Binder variants against a peptide-methionine (S)-S-oxide reductase

The binder covered a loop-rich surface of a eukaryotic peptide-methionine (S)-S-oxide reductase, where acidic side chains lay among valines and prolines, beside a short stretch of strand and the edges of several helices. The binder itself was a helical miniprotein of 92 residues.

Target sequence: MVVAMNLWGGLTAKREINYESLSGLAKEAGEYAVRGEIPNTSKDGLSMGVFAGGCFWGLELAYQRVPGVVETCVGYSQGTVEKPTYDEVCSATTGHTEAVMVTYDPEVVSFDALCDVFWSRLGGDAVRYHQVGNDRGPQYRHGIYTNTPEQLDVARKSLVERQKSFNRKITTEVEPVGVFWPAENYHQQYLEKGGRFNSPQSAEKGATDPIRCYG

Starting binder sequence: MARVRFTLRSAALYFGATQRERAEYYRDPELRAAMREIFRDIGEAILARARAAGASPEELEKIRRRLGYAAFSEAYKAELKRRLSEFLRRRA

Folding the sequences together gives this model.
């Protein structure tokens, strides 16, 4: 916790995320982030991947539905500000983008298949710079961020294949993941928990109902 | 802290579980191995049908890359549910 005095002697404090209060993969991700770690495998020995595609609520739900994806969490990645909050990231000043971290069993679902999920969600926005749908700004950029060199090779080949569907250059980032900072607890599994209208959207494996990020 | 007990009287309970509950079941080595076998067997059946229908090696490779996501349909989900239920009956 950093506490700062202003020029008039008042105390101002950054509201920091209590990473110990998170659960599941979000708690695990927080443990890695505070130590500056970028592991290749989870505590359960599962593979990891990080995807950014605009608002992370809908992207998380899409991955929750994939057989072989075991856990998800939402967060902030590819920036340099430590312990970023949602409000800081929304100001577009941290260099971070909203992103989803997944754990998966590579014997059940391939990383290439996870890239296919990514492209399917992104659709035509793949050729838009720092925009997905109506979400504009560097905090809503899109990317495939990899934990291993093998994943990076797969992601780059996936990009080459996807590029064939467009006559404009895809602007999606494909690069190694930086430190991933999990988001506040209320963001985790947001649509499954009911979203803005307290109307849960199914995270059942294989669900095909349309995902509604904003209602 | 008490572990969540996933009682699978039918595969419907697995599909309706929260991701935390499913992650706890994935830590069970027997269930983890069964899920791997079931997914592999379904994937092989999909590829076998495509091969019998005349799919080229290139087409088969594209299907294989997509099995984890693009193979989802109500039929795939139903087959997974049947196989998981069968496994649980044998385990009991």
């Amino acid at each position: 916790m950093v506490v700062a005095m202003n020029l008039w002697g008042g105390l101002t404090a950054k509201r920091e995320i209590n990473y110990e209060s998170l659960s599941g993969l979000a708690k695990e991700a927080g443990e890695y982030a505070v130590r500056g770690e970028i592991p290749n495998t989870s505590k359960d020995g599962l593979s990891m991947g990080v995807f950014a595609g605009g608002c992370f609520w809908g992207l998380e739900l899409a991955y929750q539905r994939v057989p072989g994806v075991v856990e998800t969490c939402v967060g902030y990645s590819q920036g340099t500000v430590e312990k970023p909050t949602y409000d800081e990231v929304c100001s577009a000043t941290t260099g971070h983008t909203e992103a989803v971290m997944v754990t998966y069993d590579p014997e059940v679902v391939s990383f290439d298949a996870l890239c296919d999920v990514f492209w399917s969600r992104l659709g035509g926005d793949a050729v838009r710079y720092h925009q997905v749908g109506n979400d504009r700004g560097p905090q809503y950029r899109h990317g495939i961020y990899t934990n291993t060199p093998e994943q990076l090779d797969v992601a780059r080949k996936s990009l080459v294949e996807r590029q064939k569907s467009f006559n404009r250059k895809i602007t999606t980032e494909v690069e190694p993941v930086g430190v991933f900072w999990p988001a506040e607890n209320y963001h985790q599994q947001y649509l499954e928990k009911g979203g803005r209208f307290n109307s849960p959207q199914s995270a059942e494996k294989g669900a095909t109902d349309p995902i509604r990020c904003y209602g | 802290m008490a572990r969540v007990r996933f009682t699978l009287r039918s595969a419907a309970l697995y599909f309706g579980a929260t991701q935390r509950e499913r992650a706890e079941y994935y830590r069970d080595p027997e269930l983890r191995a069964a899920m791997r076998e079931i997914f592999r067997d379904i994937g092989e059946a999909i590829l076998a049908r495509a091969r019998a229908a005349g799919a080229s090696p290139e087409e088969l490779e594209k299907i294989r890359r997509r099995l984890g996501y693009a193979a989802f349909s109500e039929a795939y989900k139903a087959e997974l549910k049947r196989r998981l239920s069968e496994f649980l009956r044998r385990r009991a």

All the structures and binding effects described here came from computational prediction, not from measurement at the bench. Each variant was made from the best design so far, called the baseline, and compared with it. Mutations always refer to the binder.

1. The Leu67→Arg variant was predicted to bind better. In the loop after helix 4, leucine had made no lasting contact, whereas arginine hydrogen-bonded to the backbone of target Pro106 and lay against target Glu107 and Val108. Binder Arg66 also gained a salt bridge to target Asp116. A long, positive hydrogen-bond donor probably suited this acidic loop, and the variant became the baseline.

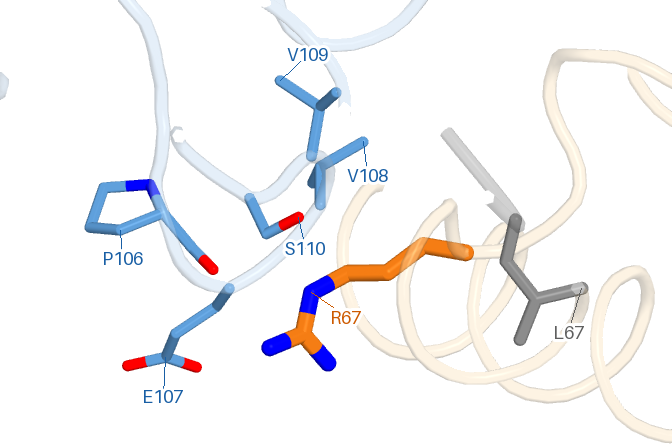
Leu67→Arg, with the old side chain in gray, the new one in orange, and target residues Pro106 through Ser110 in blue. Only one of the repeated predictions is pictured each time, with dashes for its possible hydrogen bonds; a bond that most other predictions lack is treated as absent in the text.

2. With Ala2→Arg, the binder was expected to hold the target about as before. Neither side chain engaged the target from this position near the amino terminus, and binder Arg67 lost its contact with target Val108 at no evident cost. Alanine stayed.

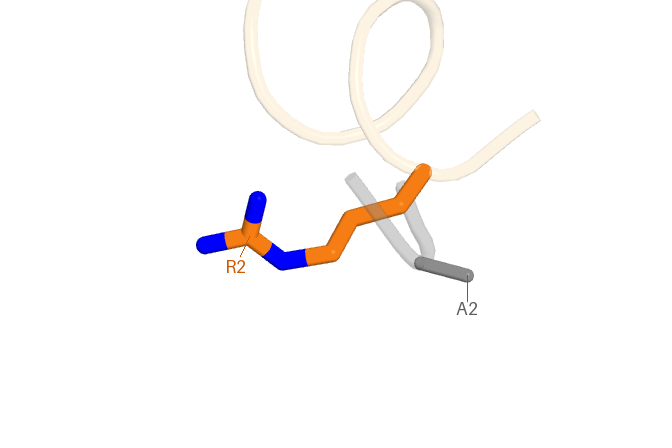
Ala2→Arg, with no target residue near enough to be drawn.

3. The modelled effect of Arg22→Glu with Lys77→His on affinity was detrimental. In helix 2, Glu22 replaced a like-charge pairing with target Lys205 by a salt bridge. In helix 5, however, His77 gave up the lysine's salt bridge to target Glu204 and rested on target Gly206. Either mutation could have been responsible, and both were dropped.

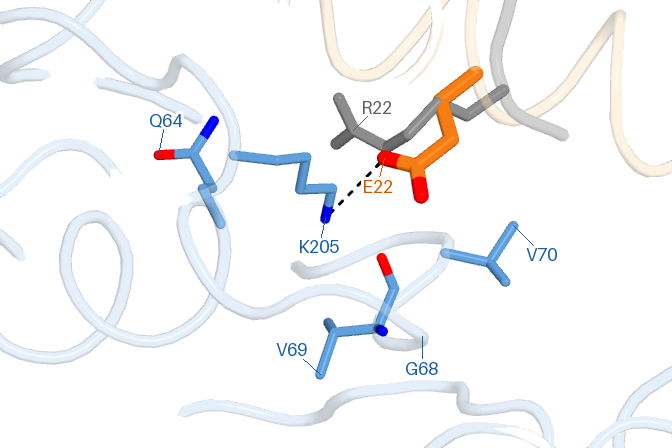
Arg22→Glu among target Gln64, Val70 and Lys205.

4. For Leu13→Glu, the computed verdict was strongly beneficial. Neither residue made a steady target contact from helix 1, so direct contacts did not explain the gain. Elsewhere, binder Tyr26 met target Leu46, binder Lys62 formed a salt bridge with target Glu161, and binder Arg67 gained a backbone hydrogen bond to target Ser110 while leaving Val108. The effect may have come through overall charge or the way the binder sat. Glu13 was carried forward.

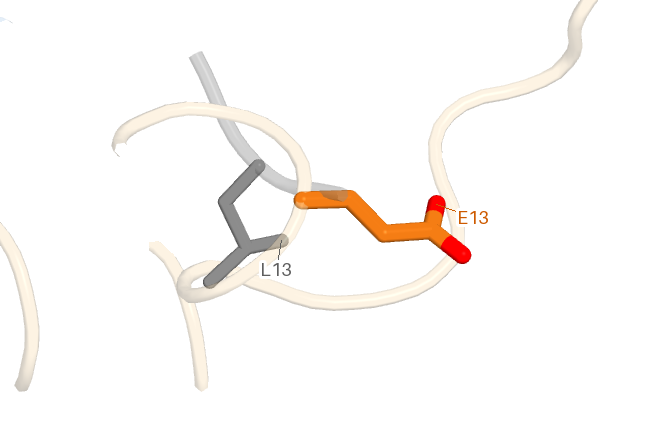
Leu13→Glu, with no target residue within drawing range.

5. After Met35→Leu, predicted binding was essentially unchanged. The methionine in helix 3 had only grazed target Val108, so there was probably little to lose when leucine failed to reach it. The baseline kept methionine.

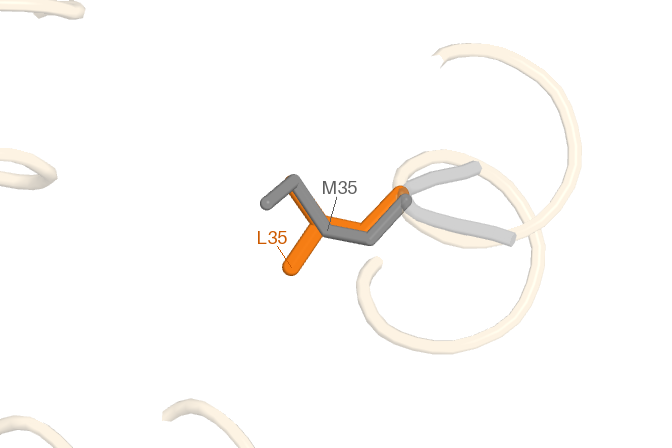
Met35→Leu, with no target residue close enough to appear.

6. Arg65→Tyr had a detrimental effect on predicted affinity. The arginine in helix 4 had lain against target Asp112 and formed a salt bridge with it. Tyrosine lost both interactions, keeping only the hydrogen bond from its backbone to target Ser110, and binder Arg67 lost its backbone bond to that serine. A neutral ring seemed a poorer fit beside the aspartate, and the variant was set aside.

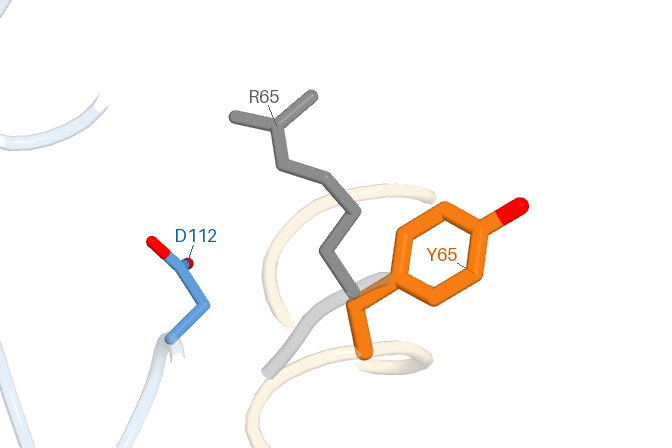
Arg65→Tyr beside target Asp112.

7. The variant combining Phe15→Tyr and Tyr76→Glu came out far better in the prediction. In helix 1, phenylalanine had rested on target Glu204 and Lys205, while tyrosine lay on Pro67 and Lys205 and made a backbone-to-backbone hydrogen bond with the latter. Position 76, in helix 5, had no stable contact before or after. Binder Met35 and Arg67 settled against target Val108, although binder Arg65 lost its salt bridge to target Asp112, which was evidently dispensable here. The credit could not be divided, and both mutations entered the baseline.

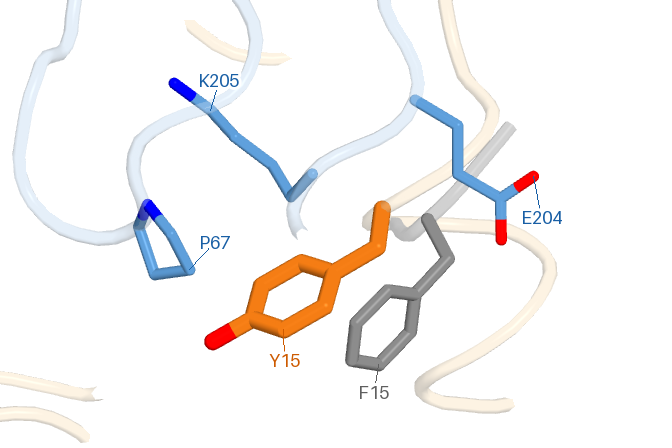
Phe15→Tyr with target Pro67, Glu204 and Lys205.

8. Carrying Phe39→Tyr, the binder was predicted to bind about as readily as the baseline. Both rings reached from helix 3 onto target Val108, and the added hydroxyl found no new partner. Phenylalanine was retained.

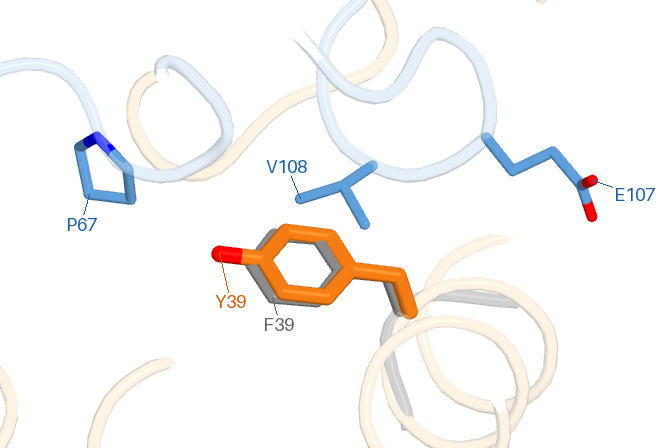
Phe39→Tyr near target Pro67, Glu107 and Val108.

9. No appreciable effect on affinity was expected from Thr18→Ser. Both residues merely brushed target Glu192 from the loop before helix 2, suggesting that the threonine's methyl group contributed little. The mutation was not kept.

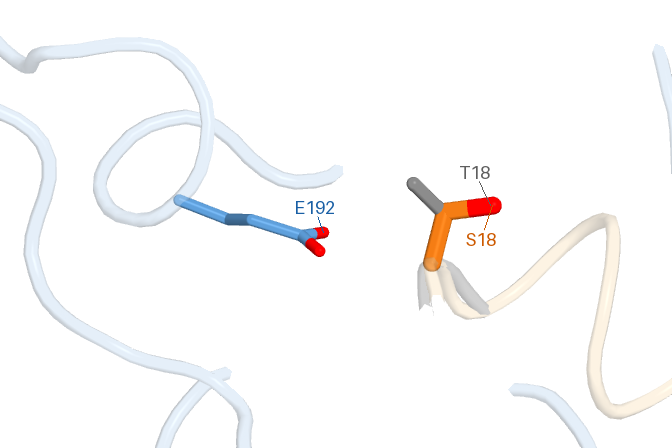
Thr18→Ser next to target Glu192.

10. The prediction for Arg22→Tyr was unfavorable. Despite its like charge, arginine had lain along target Lys205 and hydrogen-bonded to the backbone of target Ala203. Tyrosine contacted target Val70 and Lys205 but lost that bond, and binder Tyr15 lost its contact with target Pro67 and its backbone bond to Lys205. Arginine may have helped seat this target loop, and it remained in place.

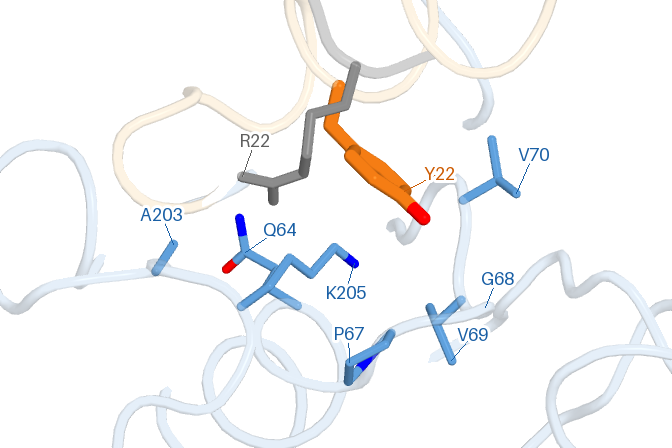
Arg22→Tyr among target Pro67, Val70, Ala203 and Lys205.

11. With Arg32→Met, the binder was modelled as binding far less readily. From helix 3, arginine had hydrogen-bonded to the backbone of target Asp44 and leaned on target Leu46. Methionine did neither and only skimmed target Asp105. With no other contacts changing, the likeliest cause was the loss of this anchor, since a methionine side chain cannot donate such a bond. The variant was discarded.

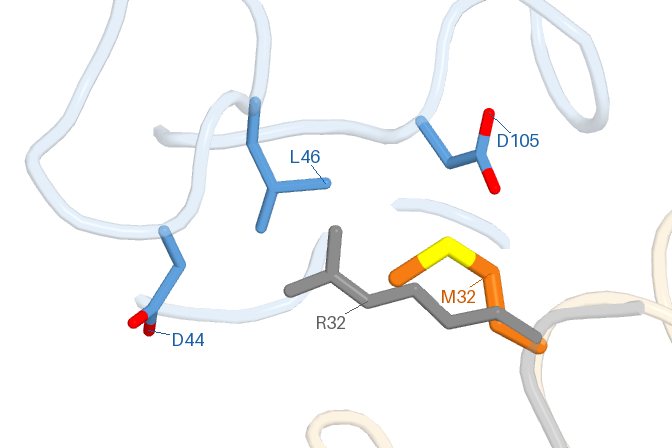
Arg32→Met with target Asp44, Leu46 and Asp105.

12. The computed effect of Tyr15→Arg on affinity was detrimental. Arginine kept the backbone bond to target Lys205 and added a salt bridge to target Glu204, but it left Pro67, and binder Met35 came away from target Val108. Placing another positive charge beside Lys205 may have outweighed the new ion pair. Tyrosine stayed.

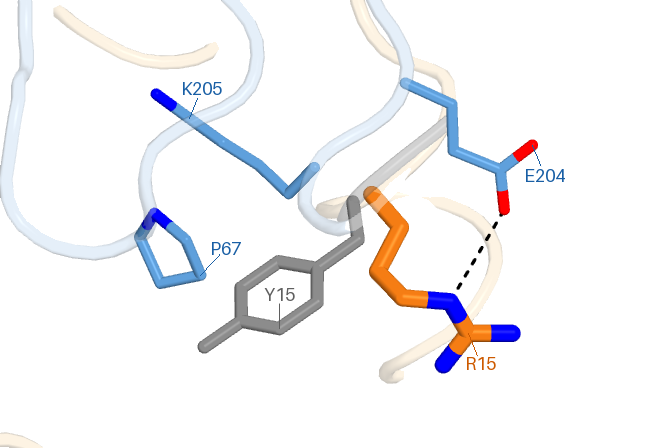
Tyr15→Arg beside target Pro67, Glu204 and Lys205.

13. The Phe39→Met variant was predicted to be inconsequential for binding. Methionine covered target Val108 as the ring had, which suggested that this contact did not require an aromatic residue. The baseline was unchanged.

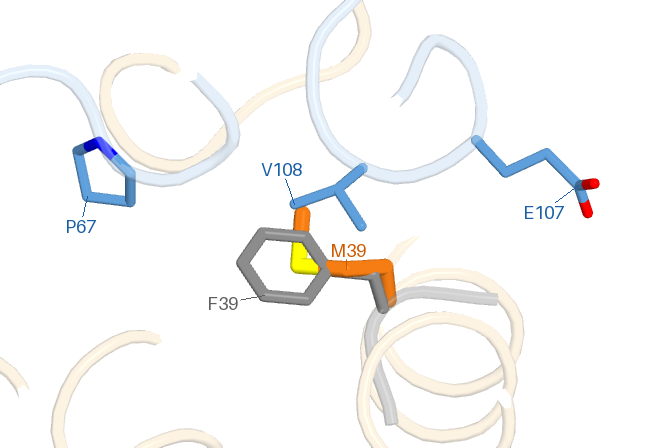
Phe39→Met near target Pro67, Glu107 and Val108.

14. With Tyr15→Phe and Gln19→Tyr together, the binder was expected to bind much as before. Phe15 preserved the tyrosine's contacts, so these did not depend on the hydroxyl. In helix 2, Gln19 had touched target Glu71 and Gln189 and hydrogen-bonded to both the backbone and side chain of target Thr72. Tyr19 kept most of this, exchanging the bond to the threonine side chain for one to Glu71. Offsetting effects could not be excluded, and neither mutation was adopted.

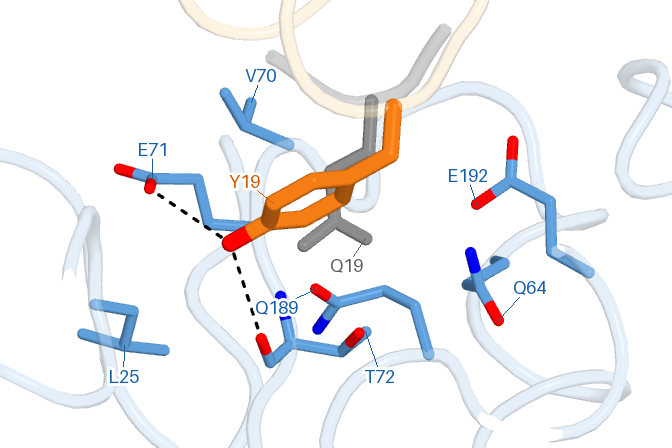
Gln19→Tyr among target Glu71, Thr72 and Gln189.

15. Tyr15→Glu had little effect on predicted affinity. Glutamate lost the contact with target Pro67 and sat near the like-charged target Glu204, yet kept its packing and backbone bond with target Lys205. A ring therefore seemed unnecessary here. Since arginine had also left Pro67 and had fared worse, charge was a plausible difference between the two. Tyrosine was retained.

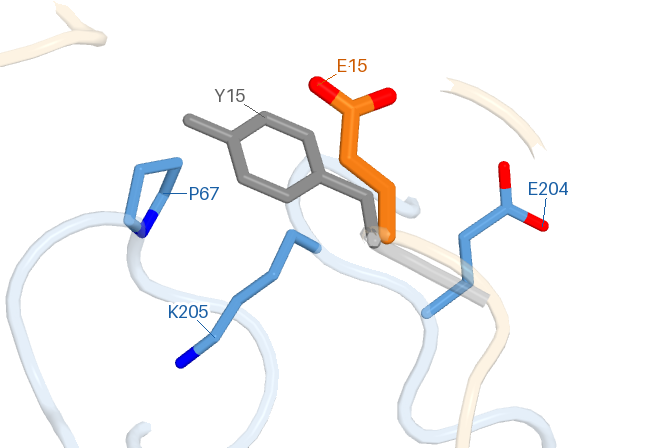
Tyr15→Glu with target Pro67, Glu204 and Lys205.

16. For Arg32→Val with Phe39→Asp, the computed verdict was strongly detrimental. Valine lost the arginine's hold on target Asp44 and Leu46 and scarcely reached Asp105, while aspartate put a charge against the nonpolar target Val108. Binder Arg27, Met35 and Arg36 also lost packing contacts. Removing Arg32 had already been very costly on its own, so any separate penalty from Asp39 remained uncertain. Both mutations were rejected.

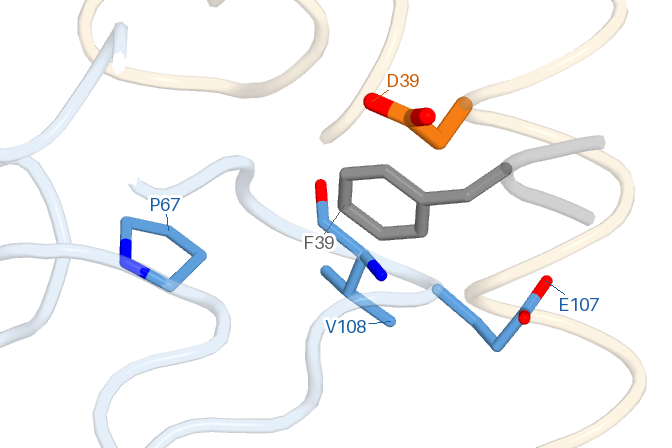
Phe39→Asp near target Pro67, Glu107 and Val108.

The best design overall was variant 7, which carried Leu13→Glu, Phe15→Tyr, Leu67→Arg and Tyr76→Glu. It was predicted to bind far better than the start, and its interface was modelled with confidence.

Final binder sequence: MARVRFTLRSAAEYYGATQRERAEYYRDPELRAAMREIFRDIGEAILARARAAGASPEELEKIRRRRGYAAFSEAEKAELKRRLSEFLRRRA

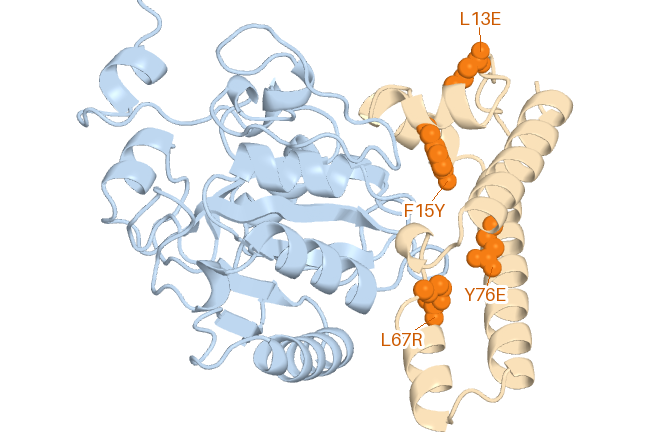
The whole final complex, with the target in pale blue, the binder in pale orange and the side chains that differ from the start as orange spheres.

Against this target, the predictions favored arginines that reached the acidic surface and its exposed backbone. The clearest case was binder Arg32 at target Asp44 and Leu46, followed by Arg67 at target Pro106 through Ser110, Arg22 at target Ala203, and Arg65 near target Ser110. Binder Arg27, Arg36, Lys62 and Arg66 supplied salt bridges, and Tyr26 lay on target Val70 and Asp105, although none of these five was varied.

Other binder positions allowed more choice. Position 39 accepted phenylalanine, tyrosine or methionine against target Val108. Position 19 hydrogen-bonded to the target strand as glutamine or, in a double mutant, tyrosine. Position 15 tolerated an aromatic residue or glutamate beside target Lys205. Away from the contacts, the predictions strongly favored glutamate at 13, while glutamate at 76 was supported only as part of a pair. They argued against replacing Arg32, against tyrosine at 22 or 65, and against arginine at 15, where a new salt bridge did not prevent a fall in predicted affinity.